Researcher: The target is large ribosomal subunit protein uL24 from Clavibacter sepedonicus.

Target sequence: MANIKKGDLVQVITGRTQAKGGDRGKQGRVLSVLVERNRVVVEGVNFVTKHVRVGQTQRGSKTGGIETVEAPIHISNVALVDPESKKPTRVGFRTETVEKDGVSKTVRVRYAKKSGKDL

Starting minibinder: EDEDFYLDMLEVLQDARDEAVEALEAGDREAFRRKAKEALERASKKFGKSKELVKSKARAFRKEADGSLDPETKLFFDFVIQ

Backbone model:
């Protein structure tokens, strides 16, 4: 499974289509990664209703109540988006050696298999 | 190489599920099952892969995403795998 990181552009590849009230086909940036649960929060995806504690503004008006927020989804529901084609892609990996402060380090670079572009 | 078609295969199978859902909503579970088997045949032909390979990938997807799939998708993929 590709390592999904915060800020990655992903597409929902599972579930009902948007015409049927689902999220399949939506693209969004990863807002957070819940590594221990293999889940991600994706902007604009998997909205749920949340009860938010009521607060007050500086003018004394009440805020809060019921809000919609993005809930986590399992990483198997998304695929990384190829930056060139803008379509979901499989991810490849390569190892590169880079120098940082005179020390050689090995890094793993993710790339879109569809276009070959780095992710 | 067996991952080459995974994303495209999922799209084909889920599009077929979308076409089949009307049969399930009409109570025609057998028609829904037939459409799942037809989708398996279509995916196998389209990608030049054996039905067993398509089932294997569908099974992997079904197992990994079990807690997040809607009931119609779960049932469709169970029939594809069957």
């Amino acid at each position: 499974m590709a390592n999904i990181k915060k800020g990655d552009l992903v597409q929902v590849i599972t579930g009902r289509t948007q015409a049927k009230g689902g999220d399949r086909g939506k693209q969004g940036r990863v807002l957070s990664v819940l590594v221990e649960r293999n889940r991600v929060v994706v902007e604009g995806v998997n909205f749920v209703t949340k009860h938010v504690r009521v607060g007050q503004t500086q003018r004394g008006s009440k805020t809060g109540g019921i809000e919609t927020v993005e809930a986590p989804i399992h990483i198997s529901n998304v695929a990384l988006v190829d930056p060139e084609s803008k379509k979901p892609t499989r991810v490849g990996f390569r190892t590169e050696t880079v120098e940082k402060d005179g020390v050689s380090k090995t890094v793993r670079v993710r790339y879109a298999k569809k276009s070959g572009k780095d992710l | 190489e067996d991952e080459d078609f995974y994303l495209d295969m999922l799209e084909v199978l889920q599009d077929a599920r979308d076409e089949a859902v009307e049969a399930l909503e009409a109570g025609d579970r057998e028609a829904f099952r037939r459409k799942a088997k037809e989708a398996l045949e279509r995916a196998s032909k389209k990608f030049g892969k054996s039905k067993e390979l398509v089932k294997s990938k569908a099974r992997a997807f079904r197992k990994e995403a079990d807690g997040s799939l809607d009931p119609e998708t779960k049932l469709f993929f169970d029939f594809v795998i069957q």

Modeller: All structures and substitution effects here are inferred from computed predictions, not measured.

Researcher: The first mutant has E3→D, L7→F and S68→G. On the target, E3 touches R90, L7 lies against A79, P88 and T89, and S68 hydrogen-bonds to N77. What happens?

Modeller: Predicted affinity rises sharply, and this becomes the template. F7 additionally reaches target I13 and R90, D3 hydrogen-bonds to T89 and the R90 backbone, and G68 holds N77 through its own backbone. The ring may fill this patch better, though no substitution is isolated.

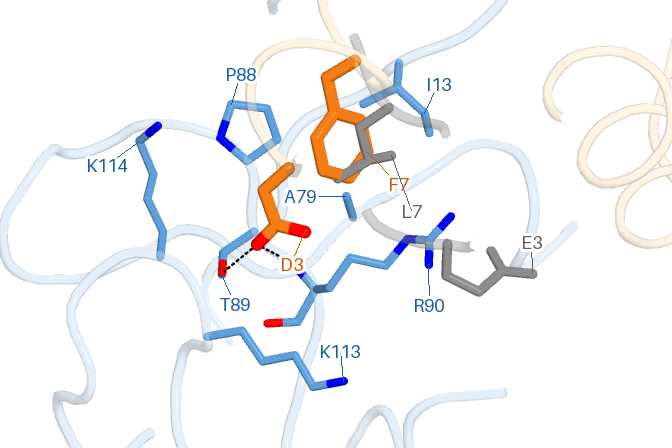
L7→F and E3→D near target I13, A79, P88, T89 and R90, with old side chains gray, new ones orange and target residues blue. Each close-up shows one of several predicted models, with close polar atoms joined by dashes; a bond that most other predictions lack is treated as absent in the text.

Researcher: What about V12→F, Q14→Y and K51→E? Only Q14 engages the target, hydrogen-bonding to the I13 and G15 backbone and touching R24.

Modeller: Predicted affinity is about the same, so the template stays. Y14 loses those bonds but rests against target T14, G15 and R24. New salt bridges to target K20 and R16 may compensate.

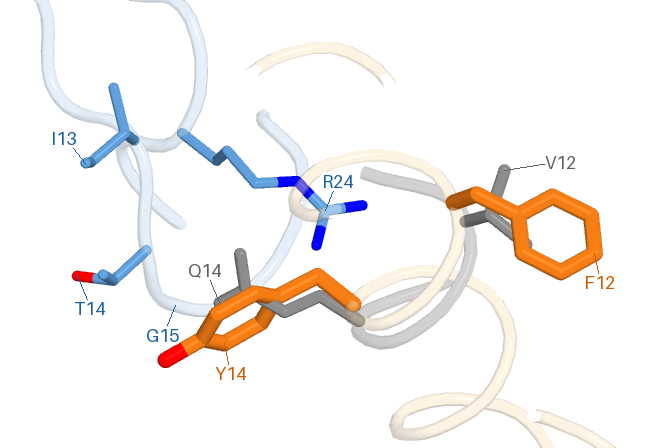
Q14→Y and V12→F, with target I13, T14, G15 and R24.

Researcher: And D3→E, F7→L and A65→D? D3 bonds to target T89 and R90, F7 covers the patch around I13 and A79, and A65 grazes S76.

Modeller: This is computed to be strongly unfavorable. E3 forms a salt bridge with target R90, but L7 misses I13 and A79, suggesting that leucine is too small to span the patch.

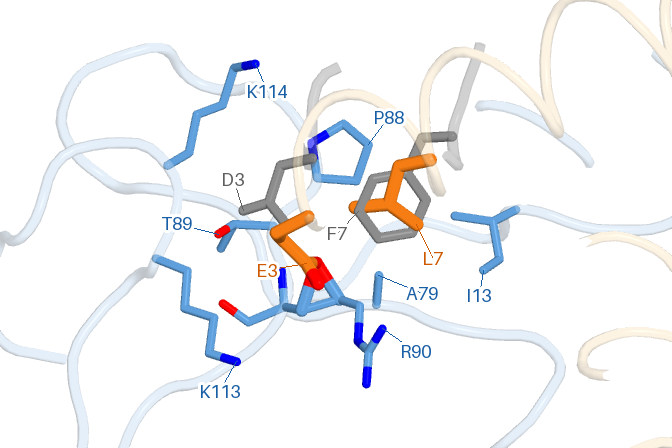
F7→L and D3→E beside target I13, A79, T89 and R90.

Researcher: How do E11→D, E38→A and G68→S fare? E11 pairs with target R24, G68 bonds to N77, and E38 has no stable contact.

Modeller: Predicted affinity hardly moves, and none is kept. D11 preserves the salt bridge, while S68 touches target H74 and hydrogen-bonds to S76, apparently an even trade.

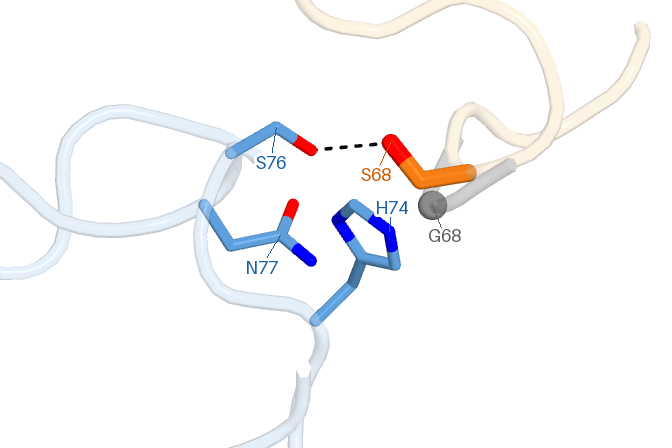
G68→S near target H74, S76 and N77.

Researcher: Take E1→W, F7→W and Q14→H. E1 has no steady partner, F7 occupies the target's I13 patch, and Q14 bonds to its backbone.

Modeller: They are predicted to weaken binding. W1 gains target R90, but W7 and binder D3 both lose it. H14 bonds to target T14 and R24 instead of I13 and G15. Either loss could matter.

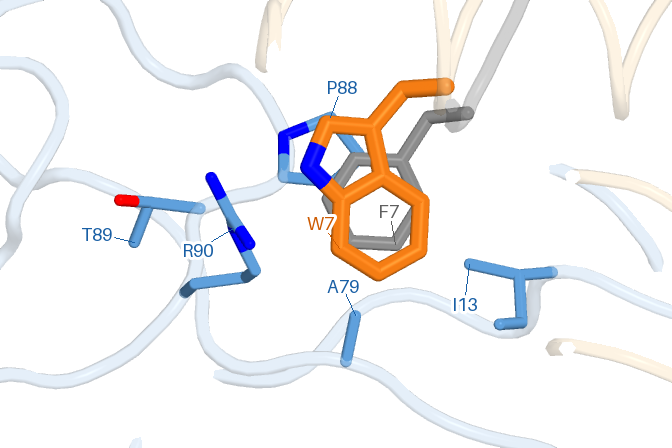
F7→W against target I13, A79, P88, T89 and R90.

Researcher: What of D3→E, Y6→F and Q14→T? D3 and Q14 hydrogen-bond to the target backbone, while Y6 only brushes target R90.

Modeller: Predicted affinity is lower. E3 and F6 both contact target R90, but the threonine touches only R24, probably being too short for glutamine's bonds. Binder F7 also slips off target I13.

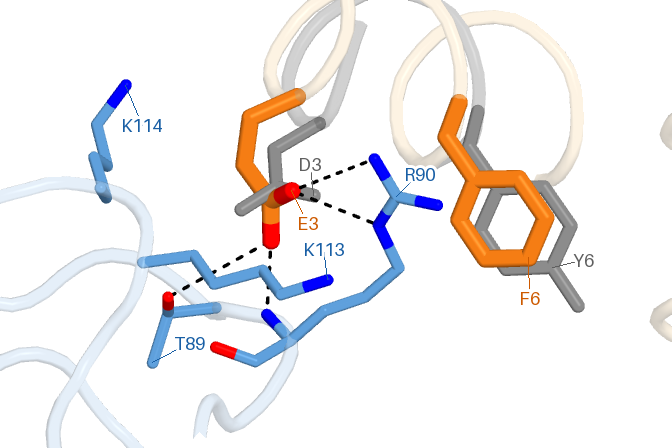
D3→E and Y6→F near target T89, R90, K113 and K114.

Researcher: Consider F7→L, Q14→T and E64→Y. On the target, F7 reaches I13 and A79, Q14 bonds to I13 and G15, and E64 skims M1 and S76.

Modeller: Predicted affinity falls steeply. Y64 rests on target S76 and the threonine bonds to R24, but the I13, A79 and G15 contacts are gone. Two anchors seem compromised together.

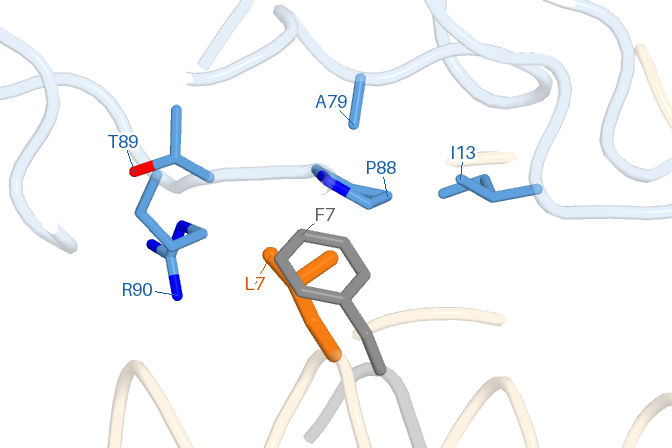
F7→L with target I13, A79, P88, T89 and R90.

Researcher: Suppose F7→L comes with A26→K and G68→S? F7 sits in its patch, G68 bonds to target N77, and A26 has no lasting contact.

Modeller: That is predicted to diminish binding greatly. L7 retains only target P88 and T89, and S68 turns to H74 and S76. Leucine is the likeliest cause, since an earlier mutant tolerates that serine and K26 stays off the target.

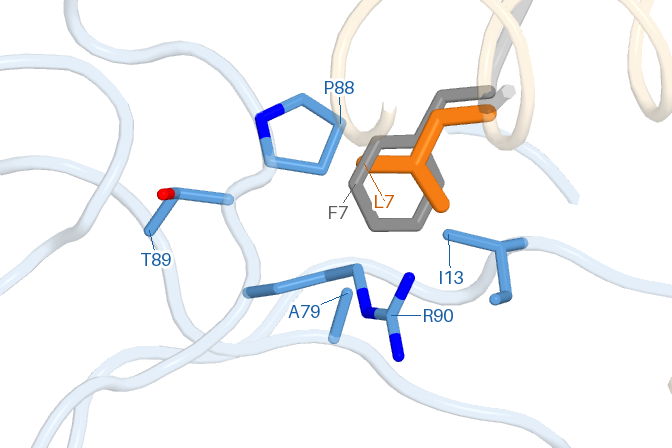
F7→L beside target I13, A79, P88, T89 and R90.

Researcher: What about just Q14→Y and E38→A? Q14 bonds to target I13 and G15, while E38 lies outside the interface.

Modeller: The pair is computed to be unfavorable. Y14 contacts target T14 and R24 without glutamine's bonds, and binder D3 loses its bonds to target T89 and R90. Tyrosine's cost seems to depend on the accompanying changes.

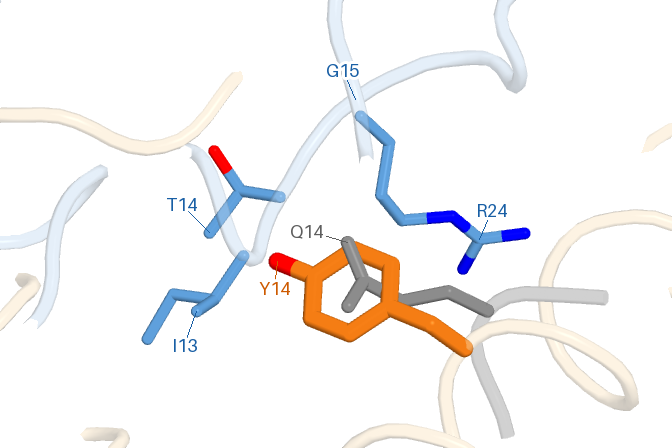
Q14→Y near target I13, T14, G15 and R24.

Researcher: And E11→D, R17→L and K51→E? E11 pairs with target R24, R17 grazes G15 and R16, and K51 has no steady partner.

Modeller: Predicted affinity is higher, and all three enter the template. D11 keeps the salt bridge, while L17 and E51 make no stable contact. Removing a positive charge near target R16 and R24 may help, but the contacts don't settle it.

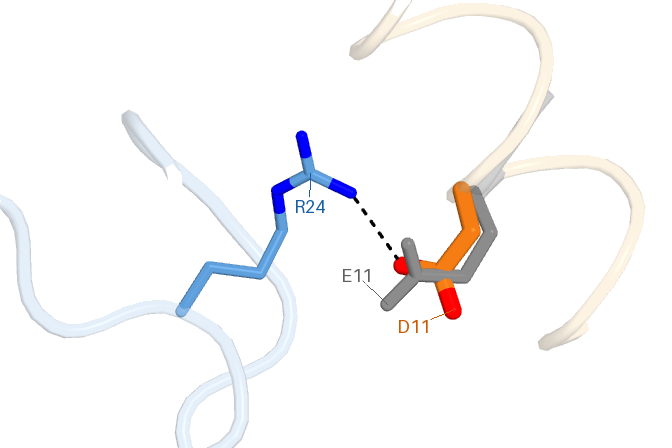
E11→D beside target R24.

Researcher: How about E1→D and F61→H? E1 has no settled contact, and F61, on the third helix, leans on target T14.

Modeller: Predicted affinity falls. D1 brushes target K114 and H61 still meets T14, whose methyl group may prefer a less polar ring. Binder D15 also loses its salt bridge to target R24.

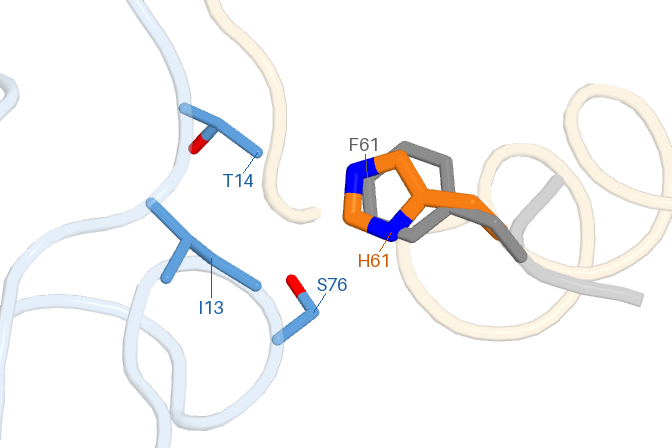
F61→H near target I13, T14 and S76.

Researcher: What do D3→H and D4→W do? D3 hydrogen-bonds to target T89, R90 and K114, and D4 forms a salt bridge with K114.

Modeller: They are predicted to boost binding slightly, and both join the template. H3 lies against target R90 and K113, while W4 merely skims K114. With polar bonds lost, the small gain may arise elsewhere, as binder L17 settles onto target G15 and R16.

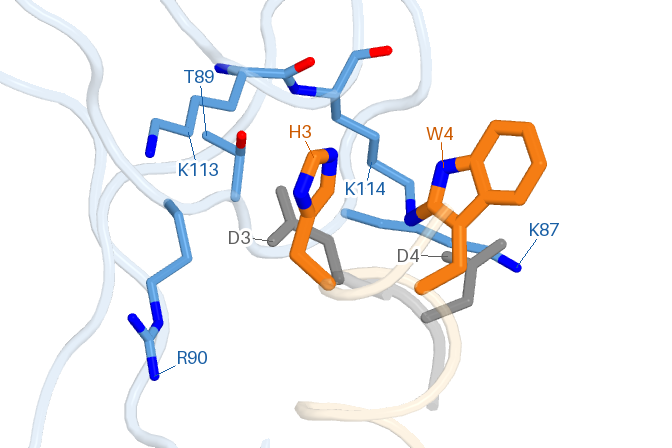
D3→H and D4→W near target T89, R90, K113 and K114.

Researcher: Now take Q14→Y, E41→A and F61→H. Q14 bonds to the target backbone, F61 touches target T14, and E41 is off the interface.

Modeller: This mutant is predicted to weaken binding. Y14 contacts target T14 and R24 without hydrogen bonds, and H61 scarcely reaches T14 and S76. Both may loosen the hold on that loop.

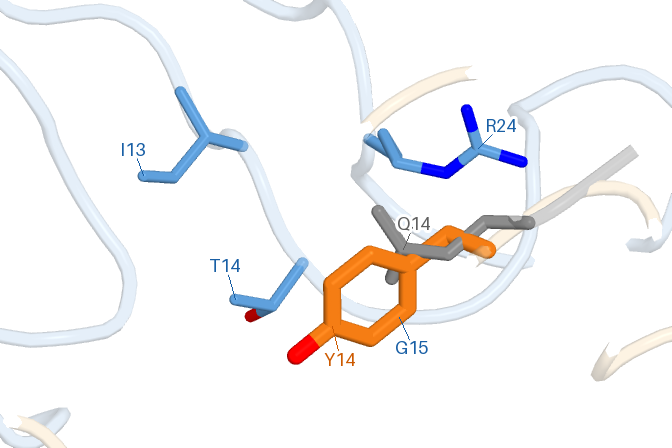
Q14→Y with target I13, T14, G15 and R24.

Researcher: What of D18→Y, A65→N and T73→E? On the target, D18 pairs with R16, hydrogen-bonds to T17 and touches K20; A65 grazes S76, and T73 grazes T14 and G15.

Modeller: Predicted affinity is far lower. The binder cannot be placed reliably, so new contacts are unknown. Losing the aspartate's polar network is one plausible cause.

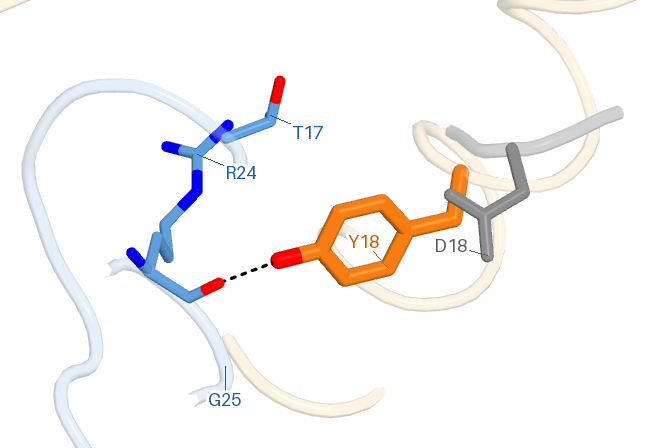
D18→Y near target T17, R24 and G25, with the old binder laid onto the new pose.

Researcher: And D15→W, V21→D and G68→Y? D15 brushes target R24, V21 rests on R16, and G68 bonds to N77.

Modeller: Together they are computed to be highly unfavorable, and the binding arrangement is uncertain. Tyrosine might crowd a loop that accommodates glycine or serine, but any of the three could be responsible.

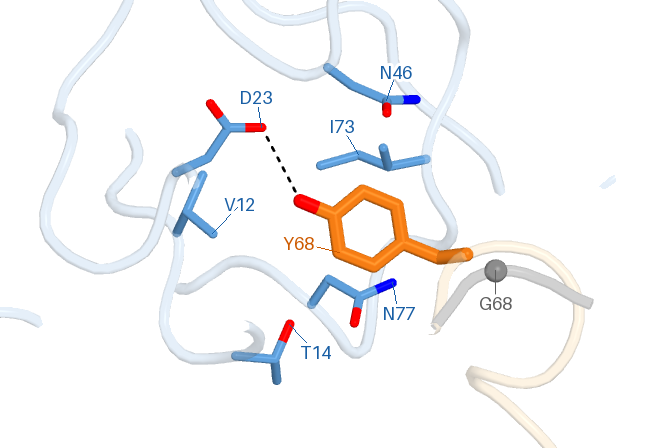
G68→Y near target V12, T14, I73 and N77, with the old binder overlaid on the new pose.

Researcher: Consider H3→D, D11→E and D15→N. H3 touches target R90 and K113, D11 forms a salt bridge and a backbone hydrogen bond with R24, and D15 skims R24.

Modeller: They are predicted to diminish binding. D3 pairs with target R90, but E11 and N15 hardly reach R24. The weaker hold on that arginine may explain it, although glutamate makes the bridge in an earlier template.

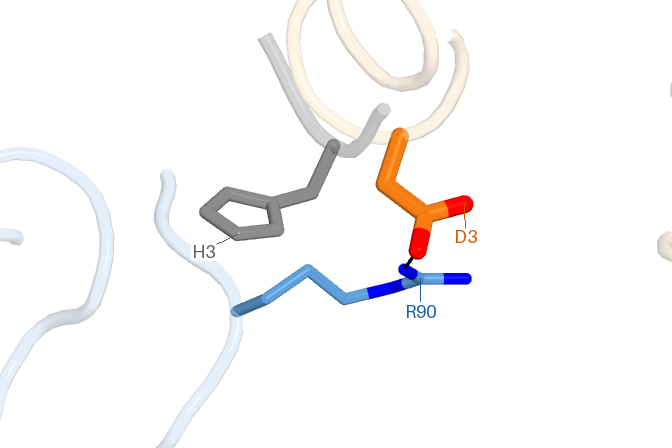
H3→D beside target R90, with the old binder superimposed on the new pose.

Researcher: What if H3→D comes with A31→E? H3 lies against target R90 and K113, and A31 has no stable contact.

Modeller: Predicted affinity is essentially unchanged, so the template stands. D3 hydrogen-bonds to target T89 and the R90 and K114 backbone, apparently serving as well as histidine.

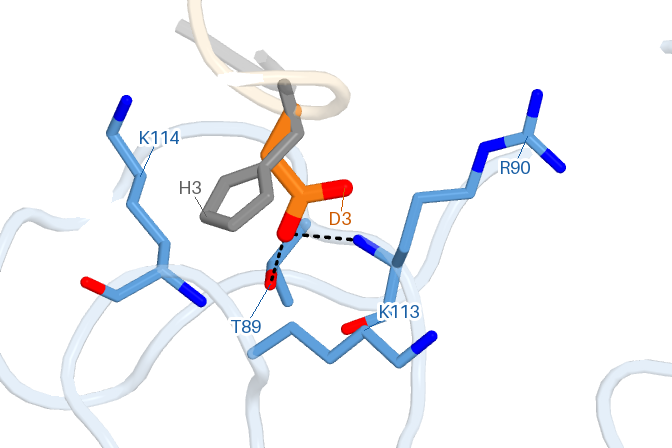
H3→D near target T89, R90, K113 and K114.

Researcher: How do W4→E and Q14→T fare? W4 grazes target K114, and Q14 bonds to I13, G15 and R24.

Modeller: Predicted affinity falls sharply, and the binder shifts. E4 pairs with target K113, but the threonine touches T14, G15 and R24 without hydrogen bonds, and binder F7 leaves target A79 and P88. Glutamine may help keep the helix aligned, though its effect isn't isolated.

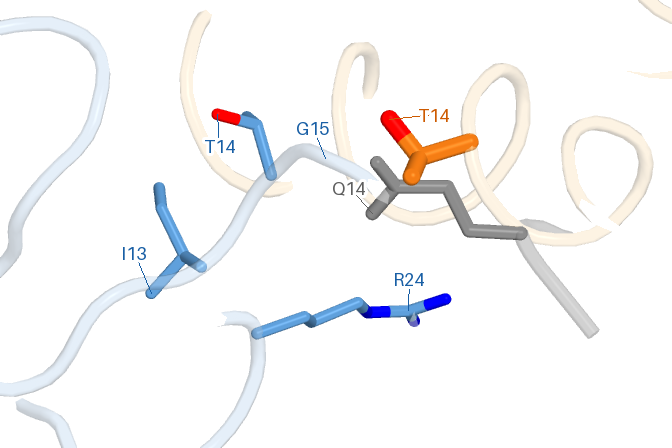
Q14→T with target I13, T14, G15 and R24.

Researcher: Which design is best overall?

Modeller: The template carrying E3→H, D4→W, L7→F, E11→D, R17→L, K51→E and S68→G relative to the start. Its predicted affinity is far higher, with moderate confidence in the modelled interface.

Final sequence: EDHWFYFDMLDVLQDALDEAVEALEAGDREAFRRKAKEALERASKKFGKSEELVKSKARAFRKEADGGLDPETKLFFDFVIQ

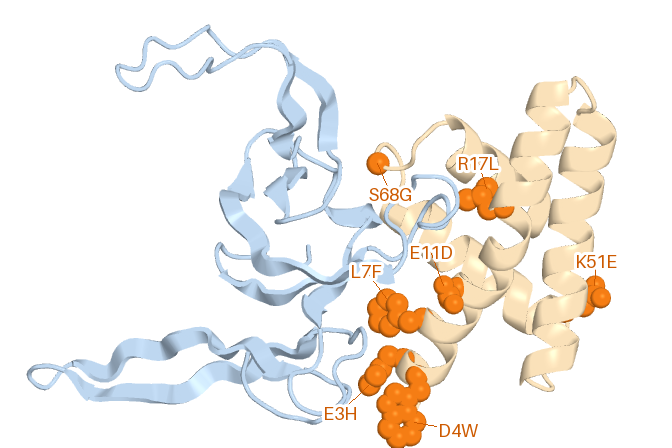
The final complex, with the target pale blue, the binder pale orange and side chains that differ from the start as orange spheres.

Researcher: What does this target want from a binder?

Modeller: The predictions favor a first helix anchored on the target's loops by F7 and Q14. Phenylalanine spans target I13, A79, P88, T89 and R90, while glutamine hydrogen-bonds to the I13 and G15 backbone. Acidic binder residues at 11, 18 and 22 complement target R24, R16 and K20, with an uncharged leucine at 17 alongside. Binder F61 covers target T14, a small residue suits position 68, and position 3 accepts histidine or aspartate.

Because the substitutions come in groups, individual warnings are inferences. The predictions argue most against leucine at binder position 7 and against replacing Q14, and more tentatively against tryptophan at 7, histidine at 61 and bulky rings at 18 or 68.